# Side-chain substitutions in a nanobody directed at RaiA

A phenylalanine on one of the β-strands of ribosome-associated translation inhibitor RaiA, from Candidatus Wolfebacteria, marked the site examined here. All structures and binding effects were predicted by computer, and none was measured.

Target sequence (possibly a single domain): MDMQINIKATNLELTPAIREYIEIKIGSLKRFLKRFEDKSEIEVFVEIARTTRHHHKGNVFYAEVTFSIGKKIFRAEHSDWNIRVAIDRVKDKLQEEIKKYKETKLKITKLK

Starting nanobody: EVQLVESGGGLVQAGGSLRLSCVASGIPSLGKLIAWYRQPPGNERDWVATILNGATDYADSVKGRFTVSRDNAKNTLYLQMNSLEPEDTATYYCWDWPYDIWGQGTLVTVSS

Predicted complex (target, then binder):
């Protein structure tokens, strides 16, 4: 299984360093998806943004990631003063969503 | 030239319903990942609902009250809003990936 990671940036520069960070961090979710997916590829949609209009006292960076497997959408967002922290938190939230979904599937299969 | 035009907003009493439309032009069809966002007066833009590859998902604050759909023949995204509350007052925007396109928005005002 491969991930196709599509990235867009709003009100901030998508530097090669930030692109690589996203690809590594969000790409790391691939290992948690192997058992659920027969597809060779999953499309992942990443937005990063700087949300300066609503925060008079400082800059806030926003990250959002969305993908689907069948009829299940996995989506998480997070804002932080540090864009890399925002990306990390989104990855952690998605990992927990995947874990919860796996556990639900396992419980259904193993009901007595 | 790709454009998104939202419509259907207005003044409605609490408990009422509205149906918002977003018509896309300049492209043959809306993309795989399309969404509704809203911006309450003086506040940040919040996610409302997403369609990705036929799957749908909603913010917790609107689940069970709002329904997102699309009509590919009309190149139109819809948001059916039921049981409206004053907290739903906002300018509503549609959004289409990957074109990074936001419309002008349509104002919804919910009075008590």
């Amino acid at each position: 299984m491969d991930m196709q990671i599509n990235i867009k940036a709003t009100n901030l520069e998508l530097t090669p360093a930030i692109r690589e960070y996203i690809e590594i961090k969000i790409g790391s979710l691939k290992r948690f998806l192997k058992r659920f997916e027969d597809k060779s590829e999953i499309e992942v949609f990443v937005e990063i943004a700087r949300t300066t209009r609503h925060h008079h006292k400082g800059n806030v960076f926003y990250a959002e990631v969305t993908f689907s497997i069948g009829k299940k959408i996995f989506r998480a967002e997070h804002s932080d003063w540090n864009i890399r922290v925002a990306i990390d938190r989104v990855k952690d939230k998605l990992q927990e969503e995947i874990k919860k979904y796996k556990e639900t599937k396992l419980k259904i299969t193993k009901l007595k | 030239e790709v454009q998104l035009v939202e419509s259907g907003g207005g003044l409605v009493q609490a408990g009422g319903s509205l149906r918002l439309s977003c018509v896309a032009s300049g492209i043959p069809s809306l993309g795989k990942l399309i969404a509704w966002y809203r911006q309450p007066p003086g506040n940040e833009r919040d996610w409302v609902a997403t369609i990705l590859n036929g799957a749908t998902d909603y913010a917790d604050s609107v689940k069970g009250r709002f329904t997102v759909s699309r009509d590919n023949a009309k190149n139109t995204l819809y948001l059916q809003m039921n049981s409206l509350e004053p907290e739903d007052t906002a300018t509503y925007y549609c959004w289409d990936w990957p074109y990074d396109i936001w419309g002008q928005g349509t104002l919804v005002t919910v009075s008590s």

Numbering is sequential along each chain and follows no antibody scheme. In each round, a script made substitutions in the incumbent, the best binder up to that point.

## Round 1

The first substitution was Ala55 to Leu, in CDR2, where alanine rested against the target's Lys71 and Ile73. The binder with Leu55 was predicted to outbind the starting design and became the incumbent. Leucine kept both partners, probably covering the isoleucine and the lysine's hydrocarbon stem more fully. Elsewhere, the binder's Asp100 gained a hydrogen bond to the target's Thr10.

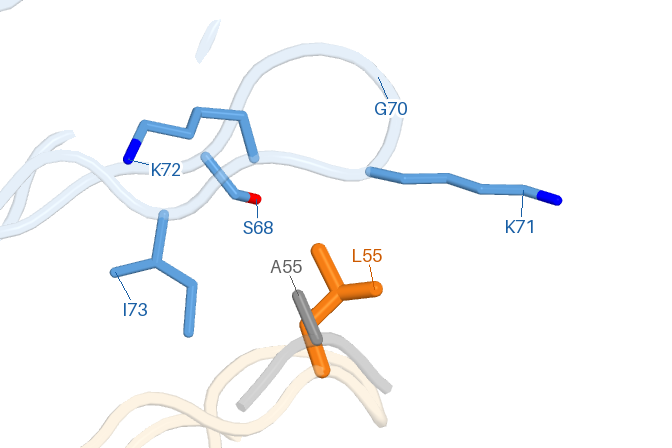
Ala55 to Leu beside the target's Lys71 and Ile73, with the old side chain gray, the new one orange and target residues blue. These views use one predicted model apiece and draw its polar contacts as dashes; the discussion ignores those that don't recur across predictions.

## Round 2

Leu52 to Ile, in CDR2, accompanied Trp97 to Phe and Pro98 to Arg, in CDR3. Leu52 had lain against the target's Phe45, Thr66, Phe67, Ser68 and Ile73, and Trp97 against its Asn6, Ile7, Lys8, Phe45 and Val46; Pro98 had no stable partner. Once these were in the sequence, predicted affinity was far lower. No reliable pose emerged, perhaps because both packing sites were altered together.

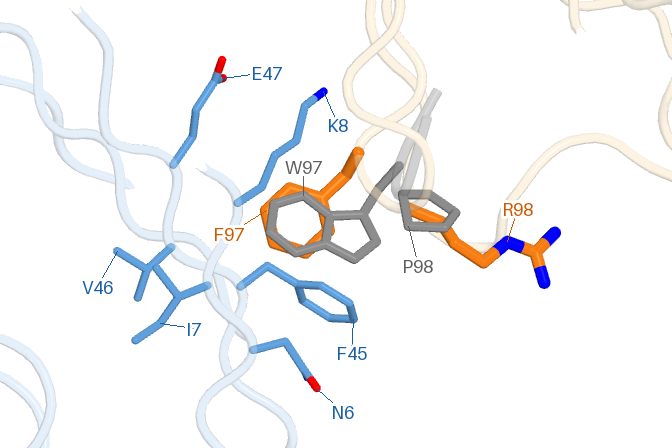
Trp97 to Phe and Pro98 to Arg, overlaid on the earlier pose near the target's Lys8 and Phe45.

## Round 3

Trp97 to Tyr alone replaced the indole spanning the target's Asn6 to Lys8, Phe45 and Val46. The resulting complex was predicted to bind far less tightly than the incumbent. Its arrangement was uncertain, leaving no contacts to explain why another aromatic ring fared poorly in this background.

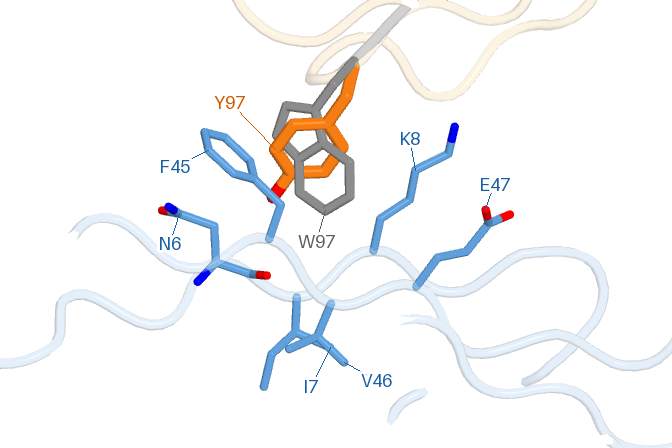
Trp97 to Tyr, overlaid on the earlier pose near the target's Asn6, Lys8 and Phe45.

## Round 4

Leu33 to Pro, in CDR1, joined Leu55 to Ala and Tyr99 to Arg, in CDR3. On the target, Leu33 had touched Phe45 and Thr66, Leu55 had touched Lys71 and Ile73, and the Tyr99 backbone had bonded to Lys8. This binder was predicted to underperform the incumbent by a wide margin. Ala55 kept its partners, but Pro33 reached only Phe45 and Arg99 had no lasting contact. The binder's Leu52 also left Ile73, and its Asp100 lost the Thr10 bond, suggesting a broadly loosened interface.

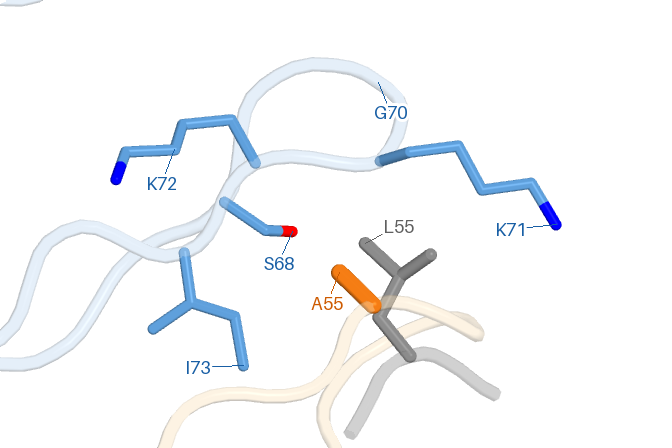
Leu55 to Ala beside the target's Lys71 and Ile73.

## Round 5

Leu52 to Arg changed the side chain seated among the target's Phe45, Thr66, Phe67, Ser68 and Ile73. With arginine in place, computed affinity fell sharply. The binder could not be placed with confidence; a long, charged side chain probably suited this largely nonpolar patch poorly.

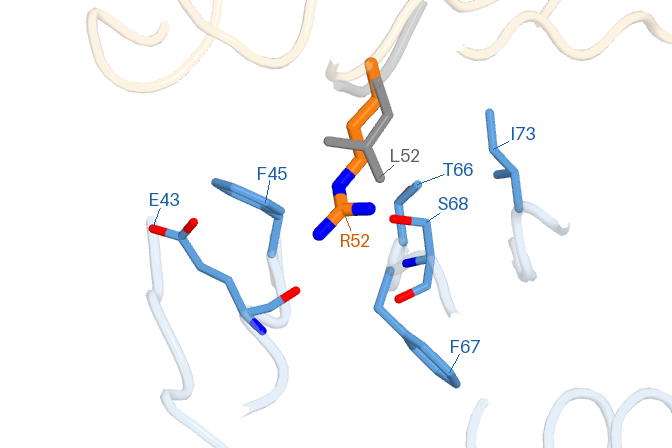
Leu52 to Arg, overlaid on the earlier pose near the target's Phe45, Phe67 and Ile73.

## Round 6

Thr50 to Ser, Asn53 to Lys and Leu55 to Arg all fell in CDR2. Thr50 had grazed the target's Ile73 and Arg75, Asn53 had grazed its Ser68, and Leu55 had covered its Lys71 and Ile73. The complex was expected to bind far less tightly than the incumbent. No dependable pose was found. Added positive charge near Lys71 may have contributed, although no substitution was isolated.

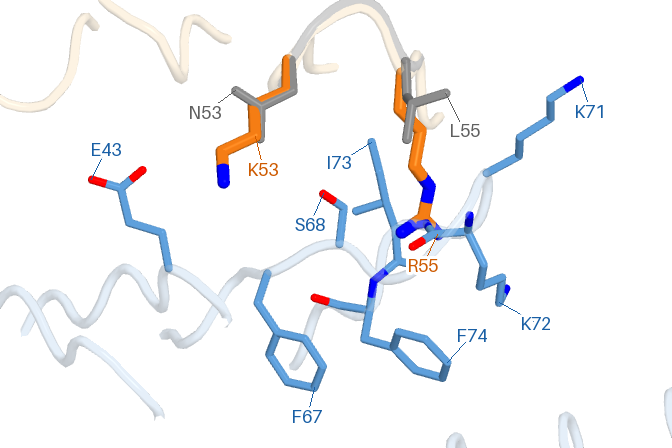
Leu55 to Arg and Asn53 to Lys, overlaid on the earlier pose near the target's Ser68, Lys71 and Ile73.

## Round 7

Leu52 to Phe, at the target's Phe45 and Ile73 patch, was paired with Pro98 to Asp, where proline lacked a steady partner. The binder with both was predicted to underperform the incumbent. Phe52 retained all of leucine's partners, and a backbone hydrogen bond to the target's Lys8 passed from the binder's Tyr99 to Asp98. These contacts did not explain the decline.

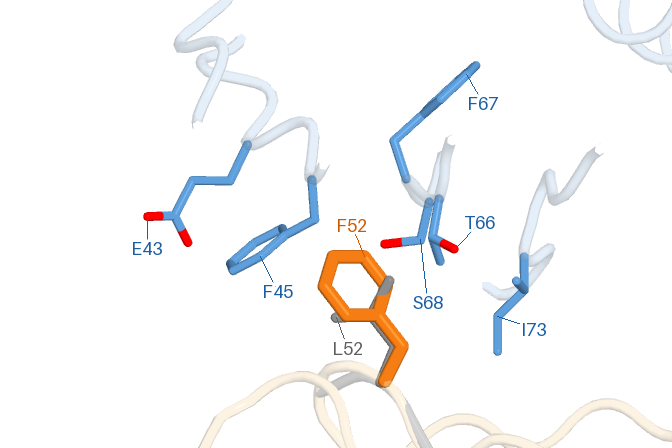
Leu52 to Phe among the target's Phe45, Thr66, Phe67 and Ile73.

## Round 8

Leu52 to Asn came with Asp57 to Phe, also in CDR2. Both original residues had touched the target's Ile73, and Leu52 its Phe45 as well. Once the pair was introduced, predicted affinity was much lower. The pose was unresolved; a polar amide on the nonpolar patch was a plausible cause, but the new ring could not be excluded.

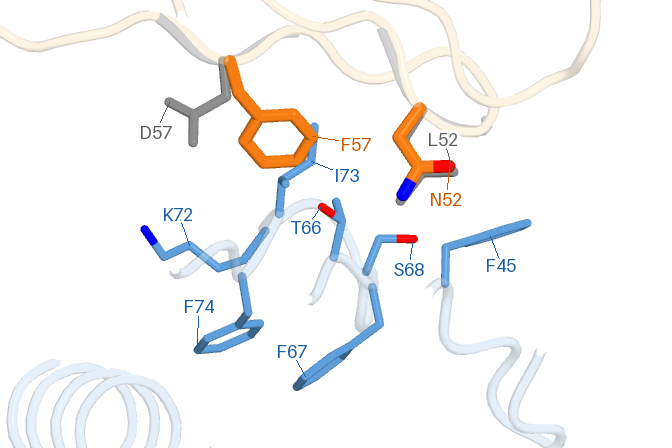
Leu52 to Asn and Asp57 to Phe, overlaid on the earlier pose near the target's Phe45 and Ile73.

## Round 9

Leu55 to Ile and Asp57 to Val changed residues resting on the target's Ile73, while Trp95 to Arg replaced a CDR3 residue that brushed its Lys8 and Glu47. The complex was predicted to bind about as tightly as the incumbent, which was retained. Ile55 and Val57 preserved the packing. Arg95 formed a salt bridge with Glu47 but approached the like-charged Lys8, so attraction and repulsion may have cancelled.

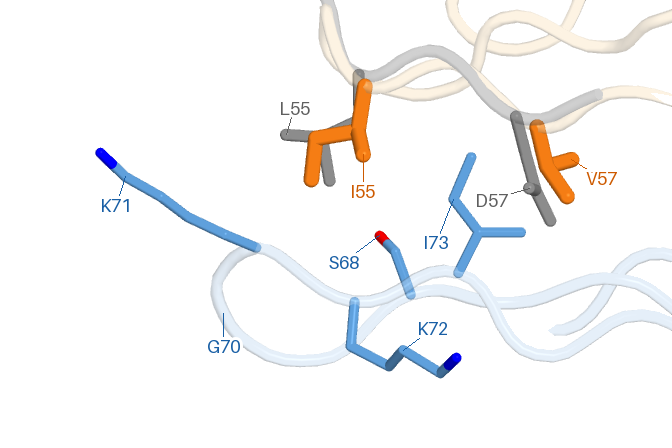
Leu55 to Ile and Asp57 to Val beside the target's Lys71 and Ile73.

## Round 10

Leu52 to Gly and Asn53 to Lys were combined with Asp100 to Tyr, in CDR3. On the target, Leu52 had covered the Phe45 patch, Asn53 had skimmed Ser68, and Asp100 had touched Lys8 and bonded to Thr10. This binder was computed to fall far short of the incumbent and had no trustworthy pose. Removing the leucine side chain and the aspartate's bonding group could each have mattered.

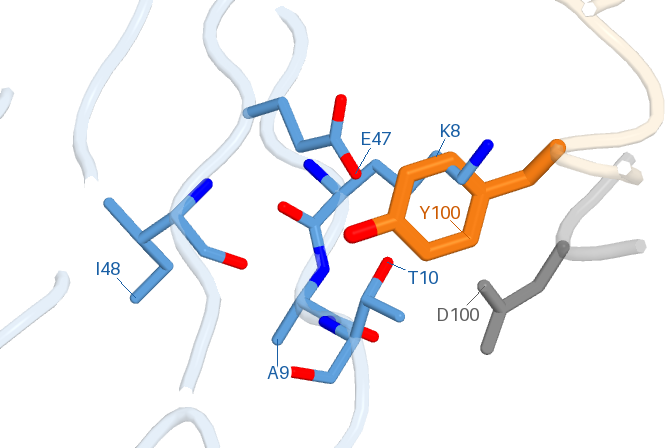
Asp100 to Tyr, overlaid on the earlier pose near the target's Lys8 and Thr10.

## Round 11

Trp97 to Val exchanged the ring lying across the target's Asn6 to Lys8, Phe45 and Val46 for a short, branched group. With valine present, expected affinity dropped steeply. No convincing complex was modelled, and valine was probably too small to span the two strands.

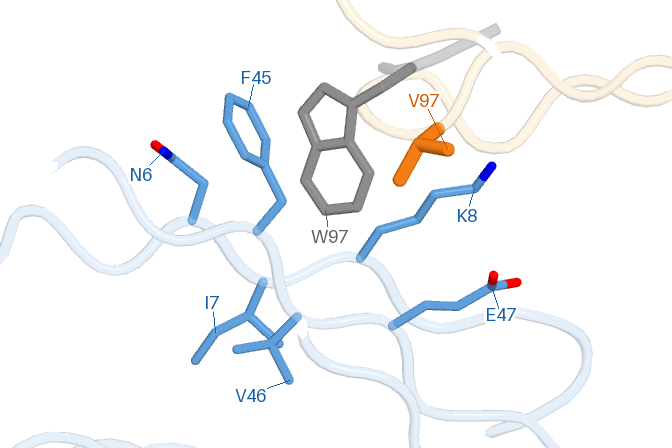
Trp97 to Val, overlaid on the earlier pose near the target's Lys8, Phe45 and Val46.

## Round 12

Asn53 to Leu altered a residue that only just reached the target's Ser68. The complex was predicted to bind less tightly than the incumbent. Leu53 found no regular partner, so it probably added exposed nonpolar surface with no packing in return.

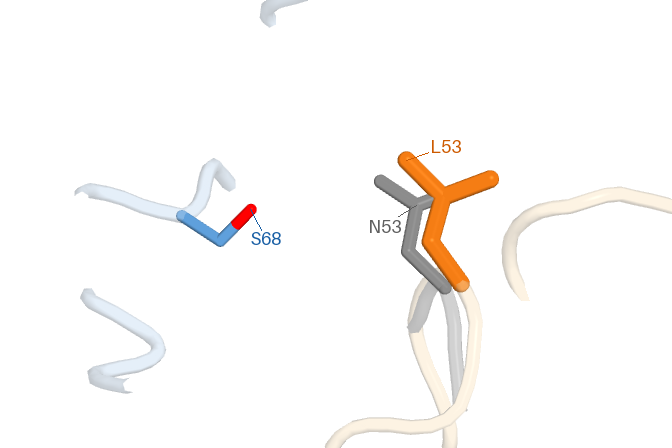
Asn53 to Leu near the target's Ser68.

## Round 13

Leu33 to Asp and Asp100 to Phe replaced, respectively, a residue resting on the target's Phe45 and Thr66 and one bonded to its Thr10. The binder with both was predicted to underperform the incumbent severely. Its position was undetermined. A carboxylate against an aromatic ring and a side chain unable to hydrogen-bond to threonine were both possible liabilities.

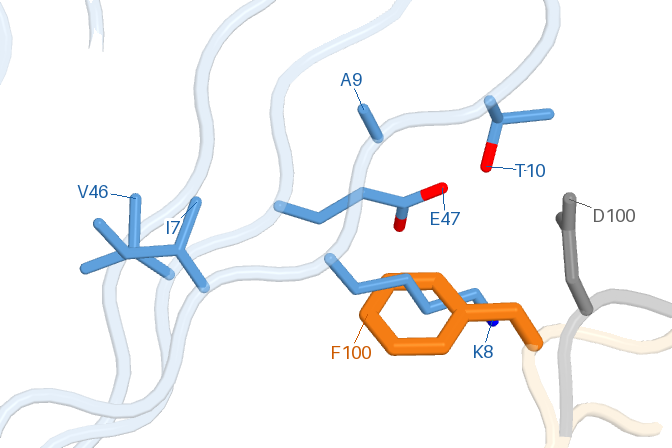
Asp100 to Phe, overlaid on the earlier pose near the target's Lys8 and Thr10.

## Round 14

Leu52 to Ile, Asn53 to Asp and Asp100 to Glu changed residues at the target's Phe45 patch, Ser68 and Thr10, respectively. Once they were in place, predicted affinity was far lower. The pose shifted: Asp53 bonded to Ser68, but Ile52 lost Thr66 and Glu100 touched only Lys8. The binder's Asp57 and Trp97 also left the target's Ile73 and Val46. Even modest changes in shape and charge apparently disturbed the fit.

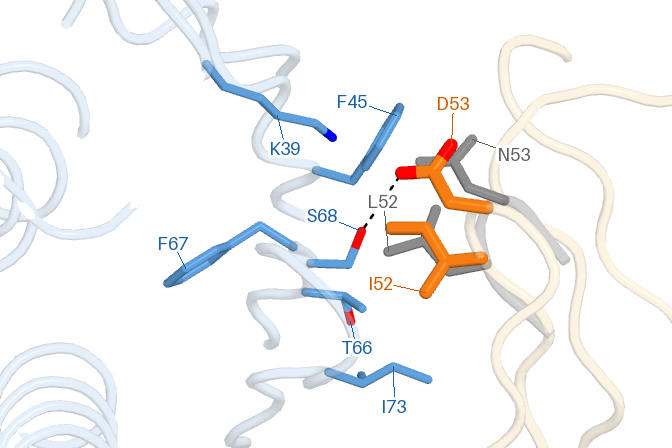
Leu52 to Ile and Asn53 to Asp near the target's Phe45, Ser68 and Ile73.

## Round 15

Thr50 to Arg enlarged a residue in marginal contact with the target's Ile73 and Arg75. The complex was computed to bind much less tightly than the incumbent. No credible pose remained, possibly owing to crowding or to repulsion from Arg75.

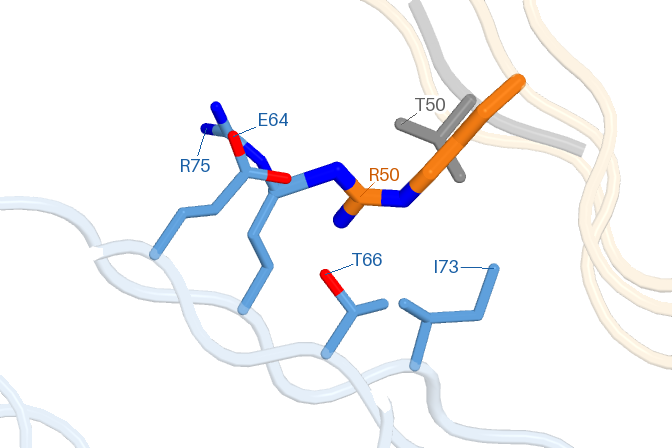
Thr50 to Arg, overlaid on the earlier pose near the target's Ile73 and Arg75.

## Round 16

Lys32 to Tyr, in CDR1, joined Thr50 to Asp and Asp100 to Tyr. Lys32 had formed a salt bridge with the target's Glu43, Thr50 had brushed its Ile73 and Arg75, and Asp100 had bonded to its Thr10. This binder was expected to trail the incumbent by far and could not be positioned reliably. Giving up the salt bridge may have contributed, but the effects were inseparable.

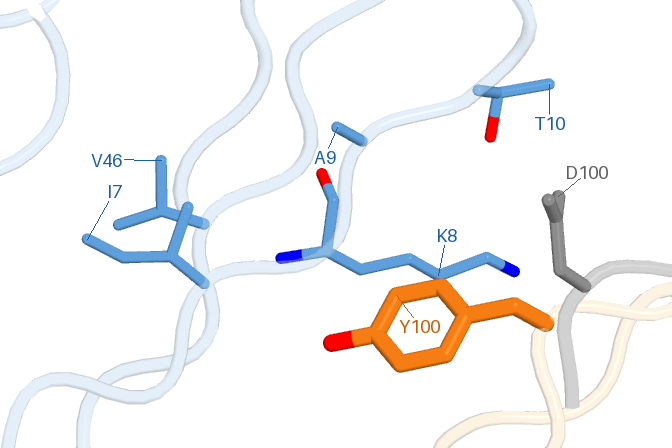
Asp100 to Tyr, overlaid on the earlier pose near the target's Lys8 and Thr10.

## Round 17

Asp57 to Leu was paired with Trp97 to Tyr. Asp57 had touched the target's Ile73, and Trp97 its Asn6 to Lys8, Phe45 and Val46. Once both were in the sequence, predicted affinity was higher, and this variant became the incumbent.

Leu57 lay against the target's Ile73 and Arg75. Tyr97 rested on its Lys8, Phe45 and Val46 and hydrogen-bonded to the backbone of Asn6, Lys8 and Val46. The binder's framework Tyr37 gained a bond to Arg75, while its Asp100 lost the bond to Thr10. Only Leu57 distinguished this variant from that of round 3, so its nonpolar packing probably supported a pose in which tyrosine could make these bonds.

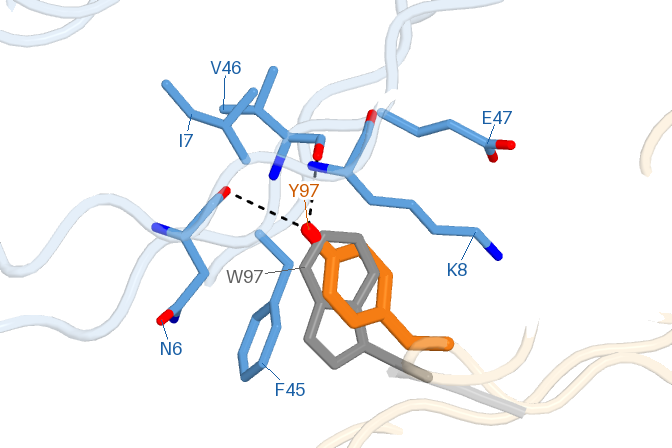
Trp97 to Tyr among the target's Asn6, Lys8, Phe45 and Val46.

## Round 18

Trp95 to Asn accompanied Tyr97 to Trp. Trp95 had skimmed the target's Lys8, Glu47 and Glu64, and Tyr97 had bonded to its strand backbones. The complex was predicted to bind about as tightly as the incumbent, which stayed in place. Asn95 only grazed Lys8, and the binder's Tyr37 lost its bond to the target's Arg75. Trp97 lay on the target's Asn6 to Lys8 and Phase-free aromatic surface of Phe45 without tyrosine's hydrogen bonds, suggesting that either ring could serve alongside Leu57.

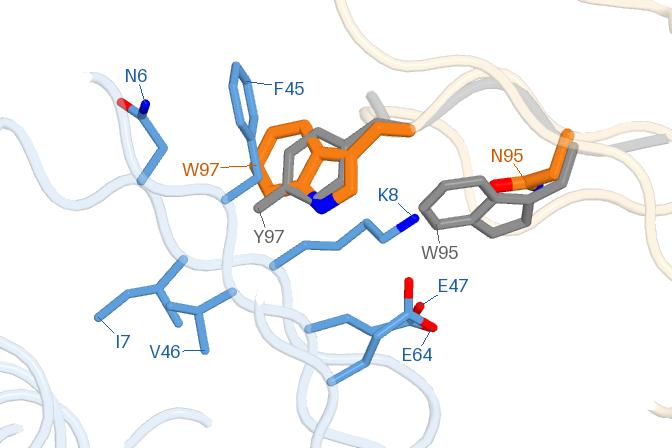
Tyr97 to Trp and Trp95 to Asn near the target's Lys8, Phe45 and Glu47.

## Round 19

Ile34 to Met, in CDR1, came with Pro98 to Ala and Asp100 to Asn. Ile34 and Pro98 had lacked stable partners, while Asp100 rested on the target's Thr10. This binder was predicted to outbind the incumbent and replaced it.

Met34 made no lasting contact, but the Ala98 backbone bonded to the target's Lys8 and Asn100 to its Thr10. The binder's Tyr97 gained packing on Asn6, whereas its Lys32 left the target's Phe45 and its Leu52 left Ser68 and Ile73. Better hydrogen bonding along the strand may have outweighed these losses, though no substitution could be credited alone.

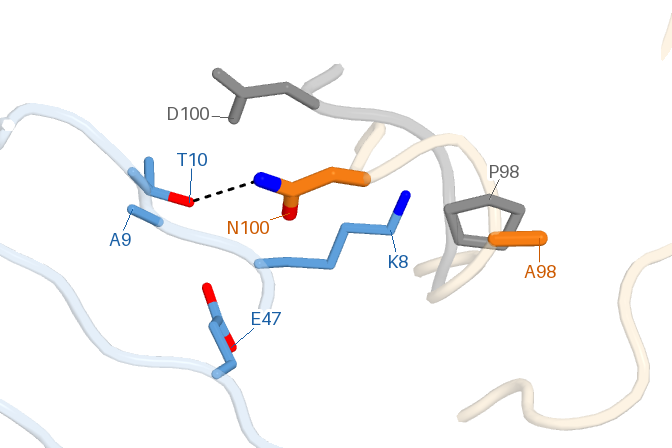
Asp100 to Asn and Pro98 to Ala beside the target's Lys8 and Thr10.

## The final design and what the site favored

The best design came from round 19 and carried Met34, Leu55, Leu57, Tyr97, Ala98 and Asn100. It was predicted to bind far better than the starting nanobody, with a confidently modelled interface.

Final sequence: EVQLVESGGGLVQAGGSLRLSCVASGIPSLGKLMAWYRQPPGNERDWVATILNGLTLYADSVKGRFTVSRDNAKNTLYLQMNSLEPEDTATYYCWDYAYNIWGQGTLVTVSS

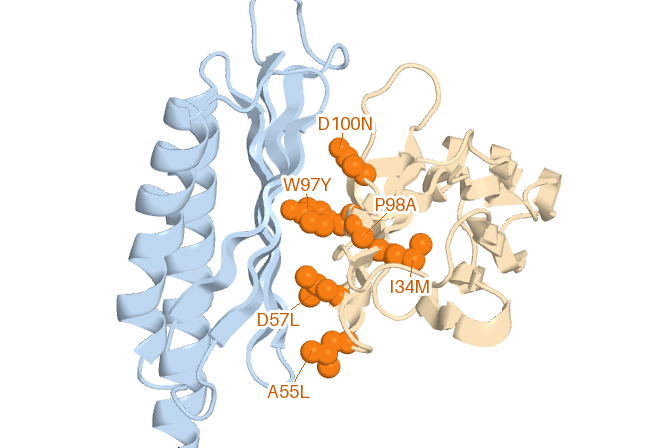
The final complex, with the target pale blue, the binder pale orange and side chains that differ from the start as orange spheres.

The predictions favored nonpolar cover for the target's strands, supplied by the binder's Leu33 and Leu52 around Phe45 and its Leu55 and Leu57 around Ile73. Every variant that replaced Leu33 or Leu52 fared worse, though usually alongside other changes. Binder position 97 called for a large aromatic side chain, either tryptophan or, with Leu57 present, tyrosine.

Polar contacts completed the preferred interface: the binder's Lys32 with the target's Glu43, Tyr37 with Glu64 and Arg75, the Ala98 backbone with Lys8, and a small polar residue at position 100 with Thr10. Binder position 95 appeared tolerant. The predictions argued against arginine at binder positions 50 or 52, leucine at 53 and valine at 97, and, less certainly because they came only in combinations, against charge at 33 or 55 and aromatic rings at 100.